Designing a minibinder for a Desulfovibrio helix-turn-helix protein

The starting design is a 66-residue helical minibinder that rests its second, third and fourth helices against a helix-turn-helix domain-containing protein from Desulfovibrio. All structures and binding outcomes here are computed predictions, not measurements.

Target sequence, possibly one domain of the protein: MEIAFPEAYARILEATGCDGQADLAQELGIPQALISDSRRRGEIRAEILLALLEQFAFAPHWICTGEGQRHFNALDQLQKINGYLKEKLENARSRFVSTQAHEGGSNE

Starting binder sequence: MSEEELEKLEKRLQNPAELYAFIFNVLEEMTGSEKVANKIVNMLMKVLKDPGLKERFIKGVIEILR

Structure prediction before any mutation:
């Protein structure tokens, strides 16, 4: 999943009501070093995503991309799982069709 | 997948431990994180205690894989 990190960090601050790194660390109850590391690397650490999910119910996907529902919803997540499986299988089926040797008319 | 394989998978997913593992593995692929996948699958398993939702999810998975 590609993350536009500056946008994701700004989204976290806006959604939590925090004014910066130290405020966010205190609000989430995590070491400021985890936030510093994420900012330095341009990657959101799993520990930050988990804290946001556990304490604010923010969906990790929304945090990372700005897409989808802001708050975690189990039914939405099950639909995302189905969508992922469907996309993955469609890619695999394209490869199978291209390697299929039978003529049998249409198929399937 | 063959119809026989799909029937075996559908039966396996009725078992909570097998359903957990299936969802966890998919979430790990989607998120790239075992920790995030573990948290989300635990949340999902709670709602999947609803037999109607569980059956609809499993049927949906089987139809996608068909």
């Amino acid at each position: 999943m590609e993350i536009a990190f500056p946008e994701a960090y700004a989204r976290i601050l806006e959604a939590t009501g925090c004014d910066g790194q130290a405020d966010l660390a205190q609000e989430l109850g995590i070491p400021q070093a985890l936030i510093s590391d994420s900012r330095r690397r341009g990657e959101i650490r799993a520990e930050i995503l988990l804290a946001l999910l556990e304490q604010f119910a923010f969906a990790p996907h929304w945090i990372c991309t700005g897409e989808g529902q802001r708050h975690f919803n189990a039914l939405d997540q099950l639909q995302k799982i189905n969508g992922y499986l469907k996309e993955k299988l469609e890619n695999a089926r394209s490869r199978f069709v291209s390697t299929q040797a039978h003529e049998g008319g249409s198929n399937e | 997948m063959s119809e026989e394989e799909l029937e075996k998978l559908e039966k396996r997913l009725q078992n909570p431990a097998e359903l957990y593992a299936f969802i966890f593995n998919v979430l790990e692929e989607m998120t790239g994180s075992e920790k995030v996948a573990n948290k989300i699958v635990n949340m999902l398993m709670k709602v999947l205690k609803d037999p109607g939702l569980k059956e609809r999810f499993i049927k949906g998975v089987i139809e996608i894989l068909r």

The binder's helix 3 runs across the target's Leu50, Leu53, Phe72 and Leu78. Helix 2 meets the target's Ile81 and Tyr84, and helix 4 lies along its Asn82 and Leu85. Each round alters the current lead, the best design so far, which at first is the starting design.

Problem 1. Suppose K39R and M43Q are introduced. What happens to binding?

Solution. It is predicted to weaken sharply, with no reliable complex emerging. The binder's Lys39 touches the target's Leu50 and pairs with Glu54, while its Met43 rests on the target's Leu53 and Phe72. Arginine keeps the charge, so polar glutamine on an oily patch is the likelier, though unproven, culprit.

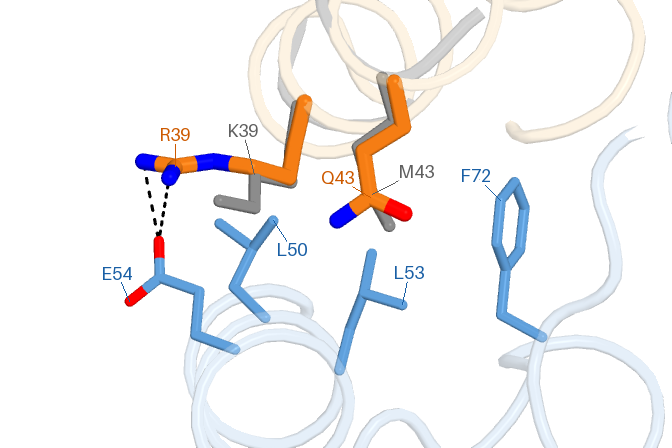
K39R and M43Q near target Leu50, Leu53, Glu54 and Phe72, with old side chains gray, new ones orange and target residues blue. Only one of the repeated predictions is pictured each time, with dashes for its possible hydrogen bonds; the text counts only contacts that most of the models share.

Problem 2. Are L48F, F57Y, I64V and R66E likely to hurt the interaction?

Solution. No, predicted binding stays about level, and the lead stands. The binder's Phe48 still touches the target's Leu78, and its Tyr57 trades contact with Ile81 for a hydrogen bond to Asn82. The shorter Val64 loses the target's Asn82, and position 66 only grazes Arg93 either way. Gains and losses may cancel.

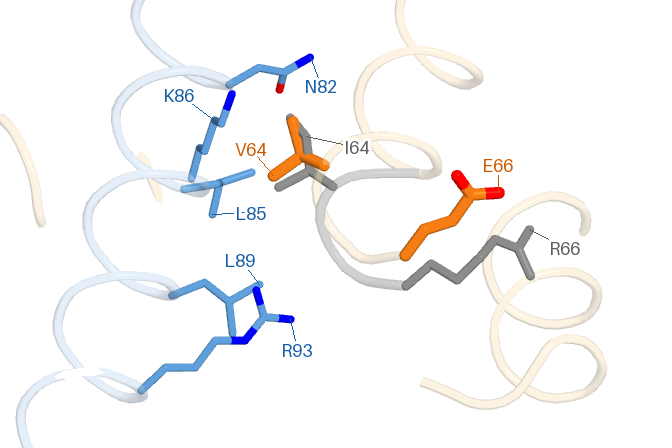
I64V and R66E near target Asn82, Leu85, Lys86 and Arg93.

Problem 3. What do L27F, E29D, K39A and L65Y do to affinity?

Solution. Predicted affinity falls steeply, and the binder's placement becomes uncertain. Its Glu29 hydrogen-bonds to the target's Tyr84 and pairs with Lys88, which a shorter aspartate may not reach. Alanine cannot reproduce Lys39's salt bridge, and the new rings may crowd the target's Ile81 and Leu89.

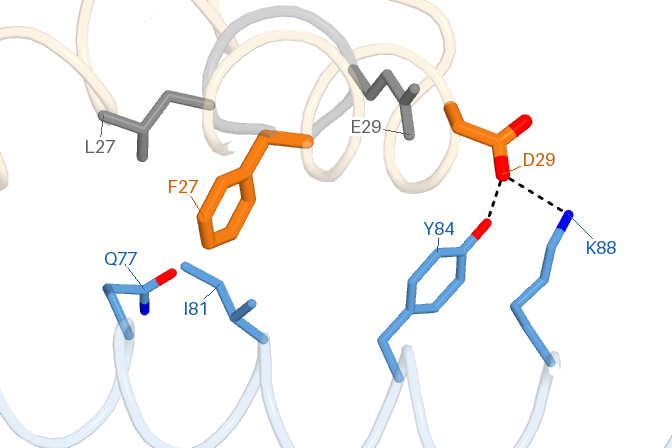
E29D and L27F near target Ile81, Tyr84 and Lys88.

Problem 4. Could E5I, F22W, L53A and V61H boost binding?

Solution. Yes, predicted binding improves, and this variant becomes the current lead. The binder's His61 keeps valine's contact with the target's Leu85 and adds a hydrogen bond to Asn82. Binder positions 22 and 53 lose their hold on target leucines, and position 5 has no steady contact before or after. The new bond is a plausible benefit, but its share cannot be separated.

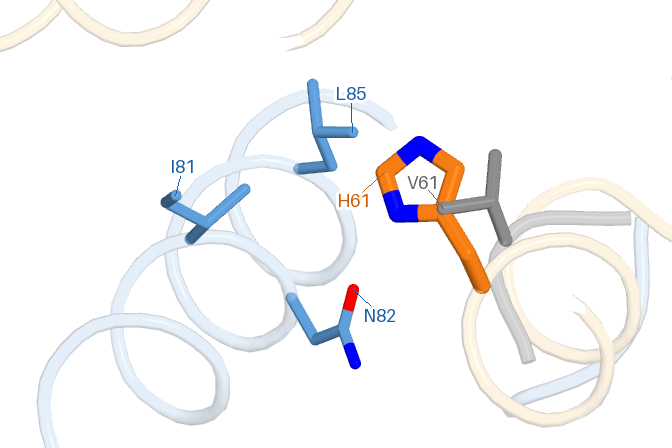
V61H near target Ile81, Asn82 and Leu85.

Problem 5. Suppose the new lead receives M30A and I40L. How does binding respond?

Solution. It is expected to weaken greatly, and no dependable pose appears. The binder's Met30 spans the target's Lys80, Ile81 and Tyr84, too far for alanine. Its Ile40 nestles against the target's Pro60, Phe72 and Gln77, where leucine's different branching may fit poorly.

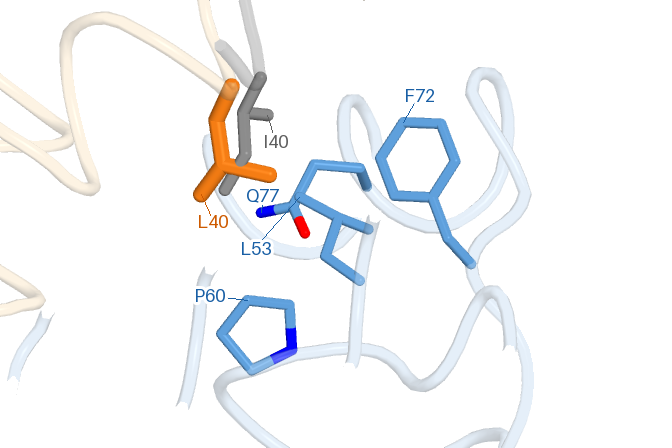
I40L near target Pro60, Phe72 and Gln77.

Problem 6. Would I40Y, L48Y, H61S and R66E harm the interaction?

Solution. Yes, the predicted harm is severe, leaving no trustworthy complex. Tyrosine may be too bulky for the binder's Ile40 site, and it brings a hydroxyl toward the target's oily Leu78. Serine probably cannot match His61's reach. The binder's Arg66 has no steady contact to lose.

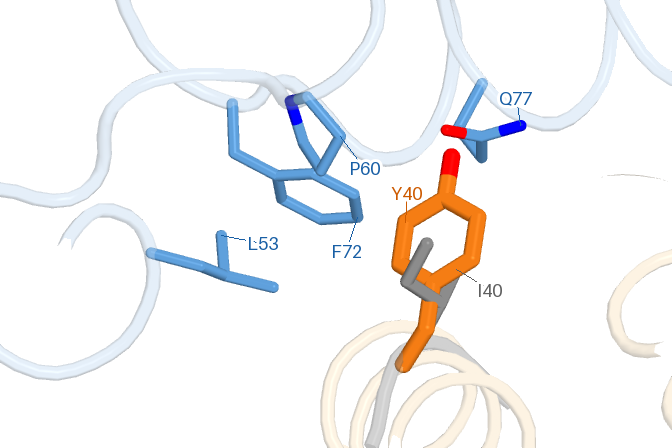
I40Y, overlaid on the earlier design's pose, near target Pro60, Phe72 and Gln77.

Problem 7. How do M43I and H61V affect affinity?

Solution. They lower predicted affinity drastically, and the pose is uncertain. Isoleucine is hydrophobic but stiffer and shorter than the binder's Met43. Valine cannot hydrogen-bond to the target's Asn82, although it serves in the starting design, so suspicion leans toward position 43.

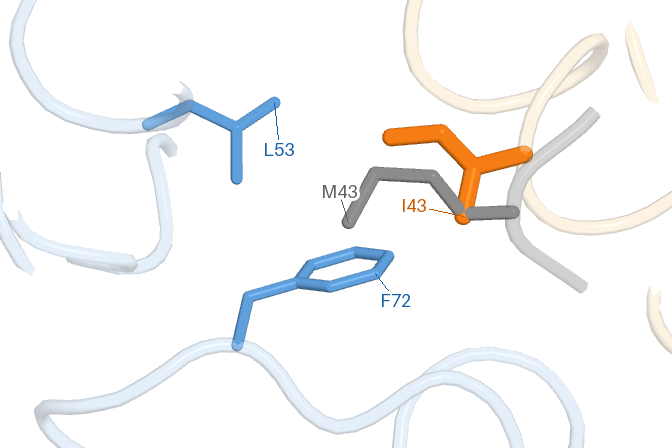
M43I near target Leu53 and Phe72.

Problem 8. Could E29Q, I40E, M43Q and L65E strengthen binding?

Solution. No, predicted binding is far weaker, with no credible docking. Glutamine removes the charge that pairs the binder's Glu29 with the target's Lys88. The other substitutions put polar groups near the target's Phe72 and Leu89, where shedding water is probably costly.

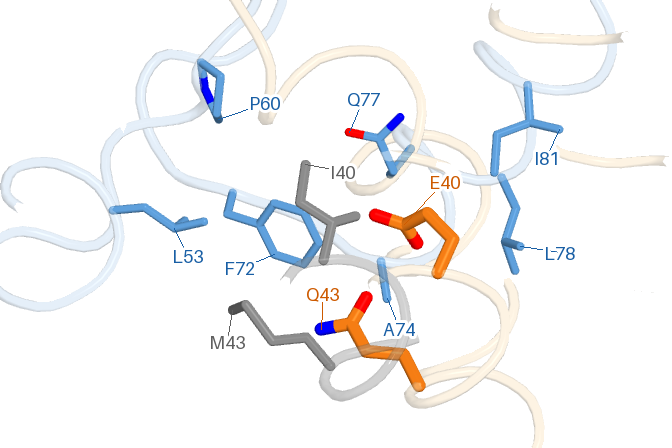
I40E and M43Q, overlaid on the earlier design's pose, near target Leu53, Pro60, Phe72 and Gln77.

Problem 9. Suppose V26I and K35R are made. What becomes of binding?

Solution. It is predicted to improve, and this variant takes over as the current lead. The binder's Arg35 keeps lysine's contact with the target's Leu50 and forms a salt bridge to Glu47, missing in the previous lead. Its Ile26 stays on the target's Ile81 and Tyr84 but leaves Leu85. Arginine's reach may help, though neither substitution is tested alone.

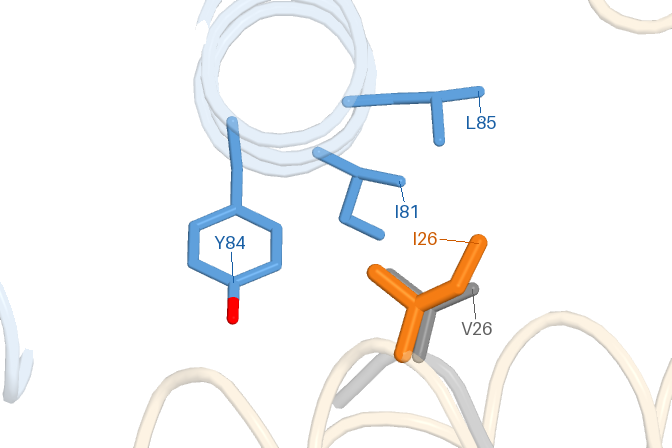
V26I near target Ile81, Tyr84 and Leu85.

Problem 10. Are L27R, E29K, K39M and F57V likely to damage the interaction?

Solution. Yes, heavily, according to a prediction that finds no settled pose. The binder's Lys29 would face the like-charged target Lys88, and its Arg27 would bring charge to the target's Ile81. Met39 loses the charge that complements the target's Glu54, and Val57 may fall short of Leu78.

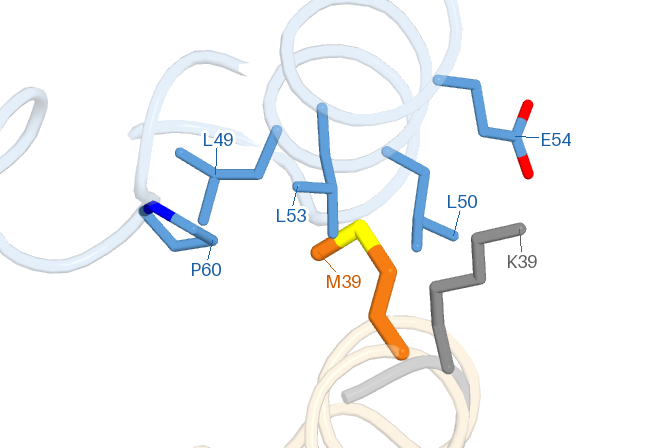
K39M, overlaid on the earlier design's pose, near target Leu50 and Glu54.

Problem 11. What effect do R35L and F57R have on affinity?

Solution. Computed affinity drops steeply, without a convincing complex. Leucine cannot form the binder's salt bridge to the target's Glu47, and arginine replaces the ring touching the target's Leu78 with a charge. Either mismatch could be responsible.

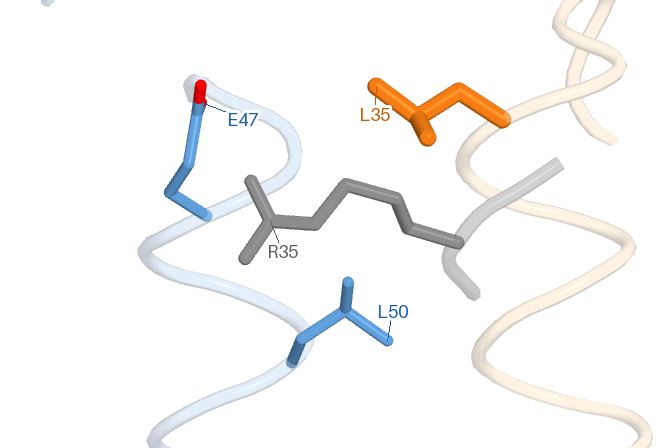
R35L near target Glu47 and Leu50.

Problem 12. Might F57N and L65W enhance binding?

Solution. No, predicted binding is much poorer and the placement unreliable. Asparagine offers little oily surface to the target's Leu78. The binder's Leu65 now sits against the target's Leu85 and Leu89, where tryptophan may be too large.

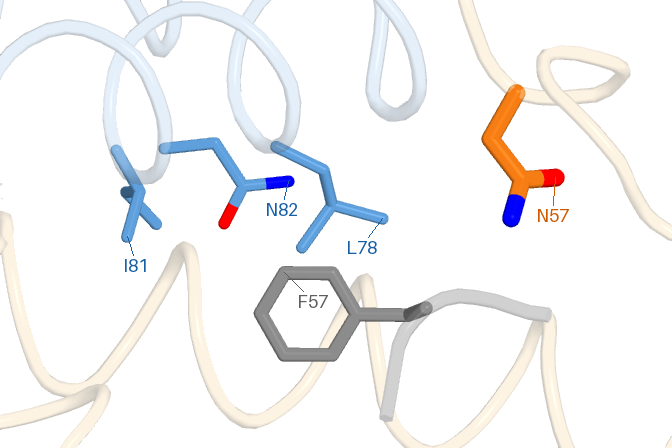
F57N, overlaid on the earlier design's pose, near target Leu78, Ile81 and Asn82.

Problem 13. Suppose R35K and L65A are introduced. How does binding change?

Solution. It is predicted to weaken. The binder's Lys35 keeps the salt bridge to the target's Glu47 but loses Leu50, and its Ala65 scarcely reaches the target's Leu85 and Leu89. Thinner hydrophobic contact probably outweighs the binder's Phe57 regaining the target's Ile81.

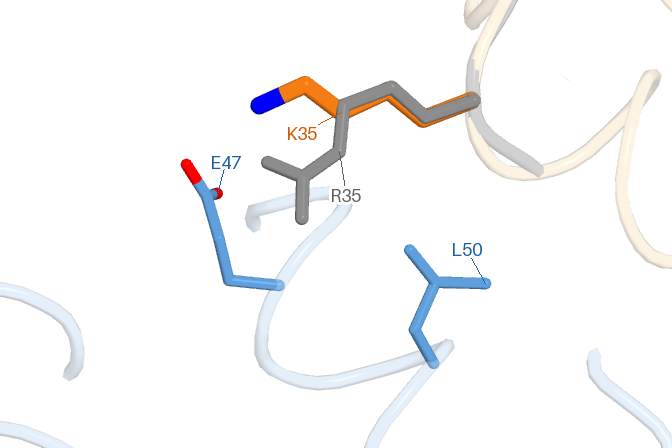
R35K near target Glu47 and Leu50.

Problem 14. Would M30Q and F57Y impair the interaction?

Solution. Yes, the predicted loss is large. The binder's Gln30 touches the target's Tyr84 but loses Lys80 and Ile81, and neighboring Glu29 loses its hydrogen bond to Tyr84. The binder's Tyr57 keeps the target's Leu78 and is part of round 2's neutral variant, which points toward position 30.

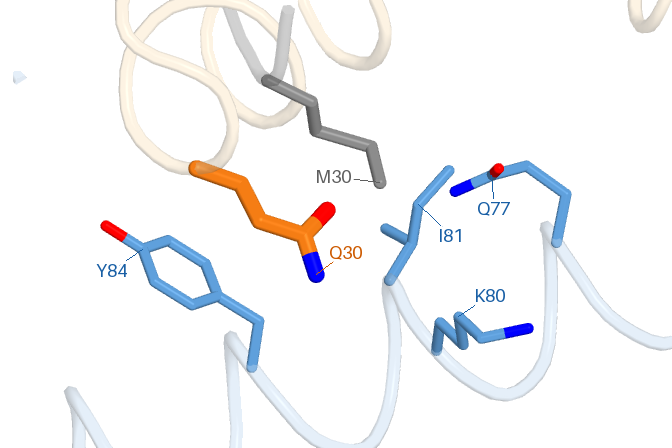
M30Q near target Lys80, Ile81 and Tyr84.

Problem 15. What do L13I, M30A, I40L and I64V do to affinity?

Solution. Predicted affinity plunges, and no pose is dependable. The binder's Leu13 has no steady target contact, and valine shortens its Ile64 beside the target's Asn82, Leu85 and Lys86. M30A and I40L may suffice to explain the loss, as in round 5.

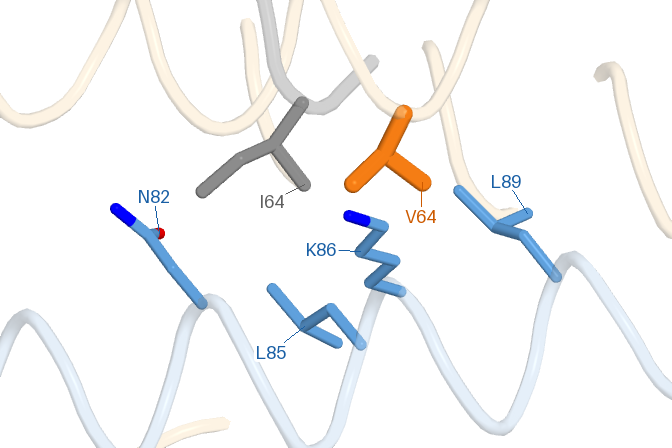
I64V near target Asn82, Leu85 and Lys86.

Problem 16. Could R35F and L48V tighten binding?

Solution. No, they are predicted to weaken it greatly, leaving the docking unresolved. Phenylalanine cannot pair with the target's Glu47, and valine may pull the binder's position 48 away from the target's Leu78.

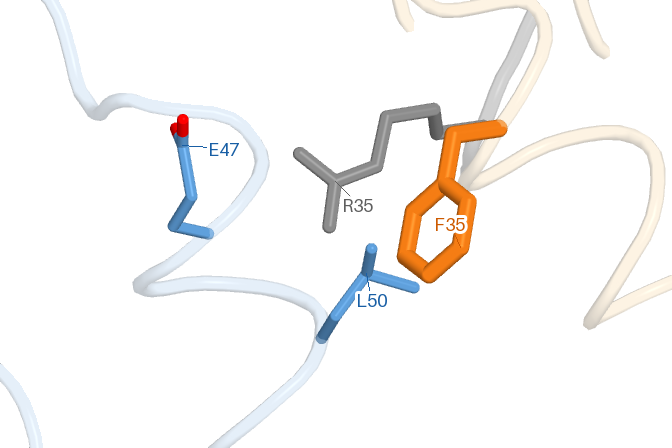
R35F, overlaid on the earlier design's pose, near target Glu47 and Leu50.

Problem 17. Suppose M43E, V47P, H61V and L65A are combined. What happens to binding?

Solution. It is expected to deteriorate badly, with no reliable pose. Glutamate brings charge to the target's Leu53 and Phe72, while proline may kink the binder's helix 3 where Val47 meets the target's Ala74. The remaining substitutions remove the hydrogen-bonding group facing the target's Asn82 and the bulk facing Leu89.

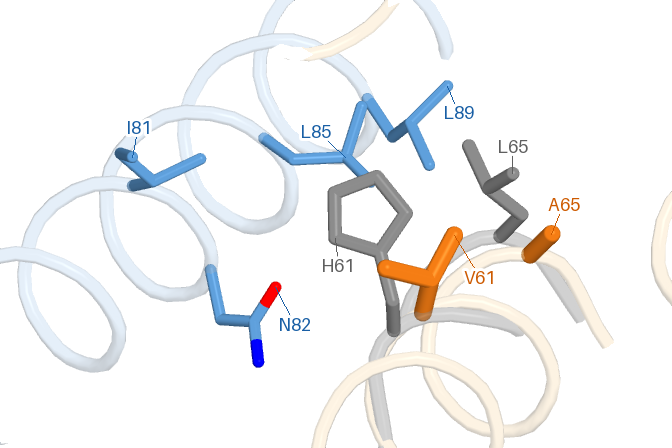
H61V and L65A near target Asn82, Leu85 and Leu89.

Problem 18. Are L27I and M43S likely to hurt the interaction?

Solution. Yes, predicted binding is far worse, and the binder finds no clear placement. Isoleucine reshapes the side chain facing the target's Ile81, while small, polar serine probably leaves the target's Leu53 and Phe72 uncovered.

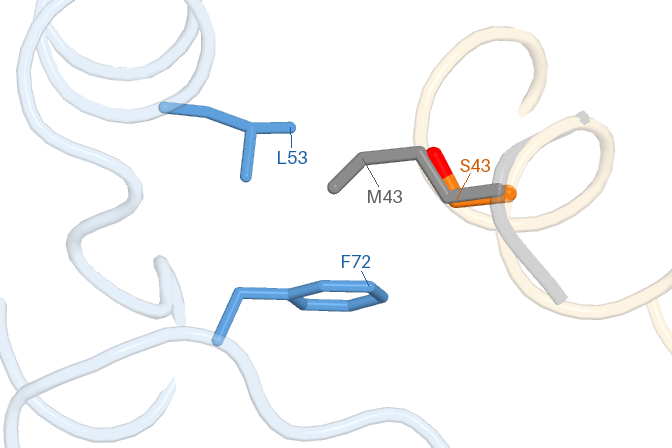
M43S near target Leu53 and Phe72.

The best design overall comes from round 9 and carries E5I, F22W, V26I, K35R, L53A and V61H. It is predicted to bind far better than the starting design, with a confidently modelled interface.

Final binder sequence: MSEEILEKLEKRLQNPAELYAWIFNILEEMTGSERVANKIVNMLMKVLKDPGAKERFIKGHIEILR

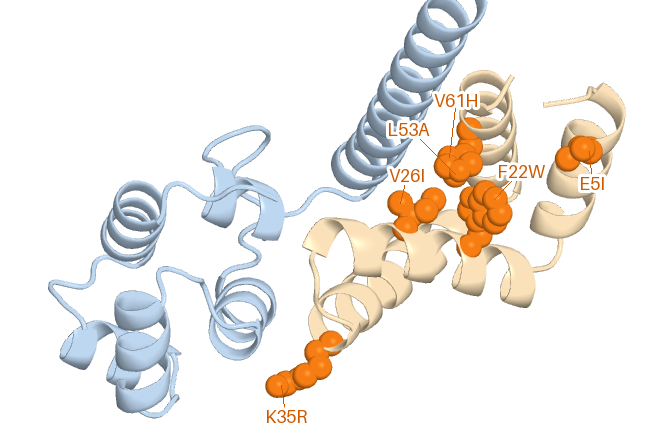
The final complex, with the target pale blue, the binder pale orange and side chains that differ from the start as orange spheres.

The predictions favor a binder with a well-fitted hydrophobic center. Its Met43 and Ile40 cover the target's Phe72 region, and its Met30, Ile26 and Leu27 gather around the target's Ile81. Its Leu44, Leu48 and Phe57 meet the target's Leu78, while Ile64 and Leu65 cover Leu85. Around these, the predictions favor matched polar partners: binder Arg35 for target Glu47, Lys39 near Glu54, Glu29 for Tyr84 and Lys88, and His61 for Asn82.

They disfavor adding charge to oily patches, shortening contact side chains and removing complementary charges. Every variant that replaces the binder's Met30, Ile40 or Met43 is predicted to bind far worse, even with similar residues. Because substitutions always come in groups, these single-position preferences remain inferences.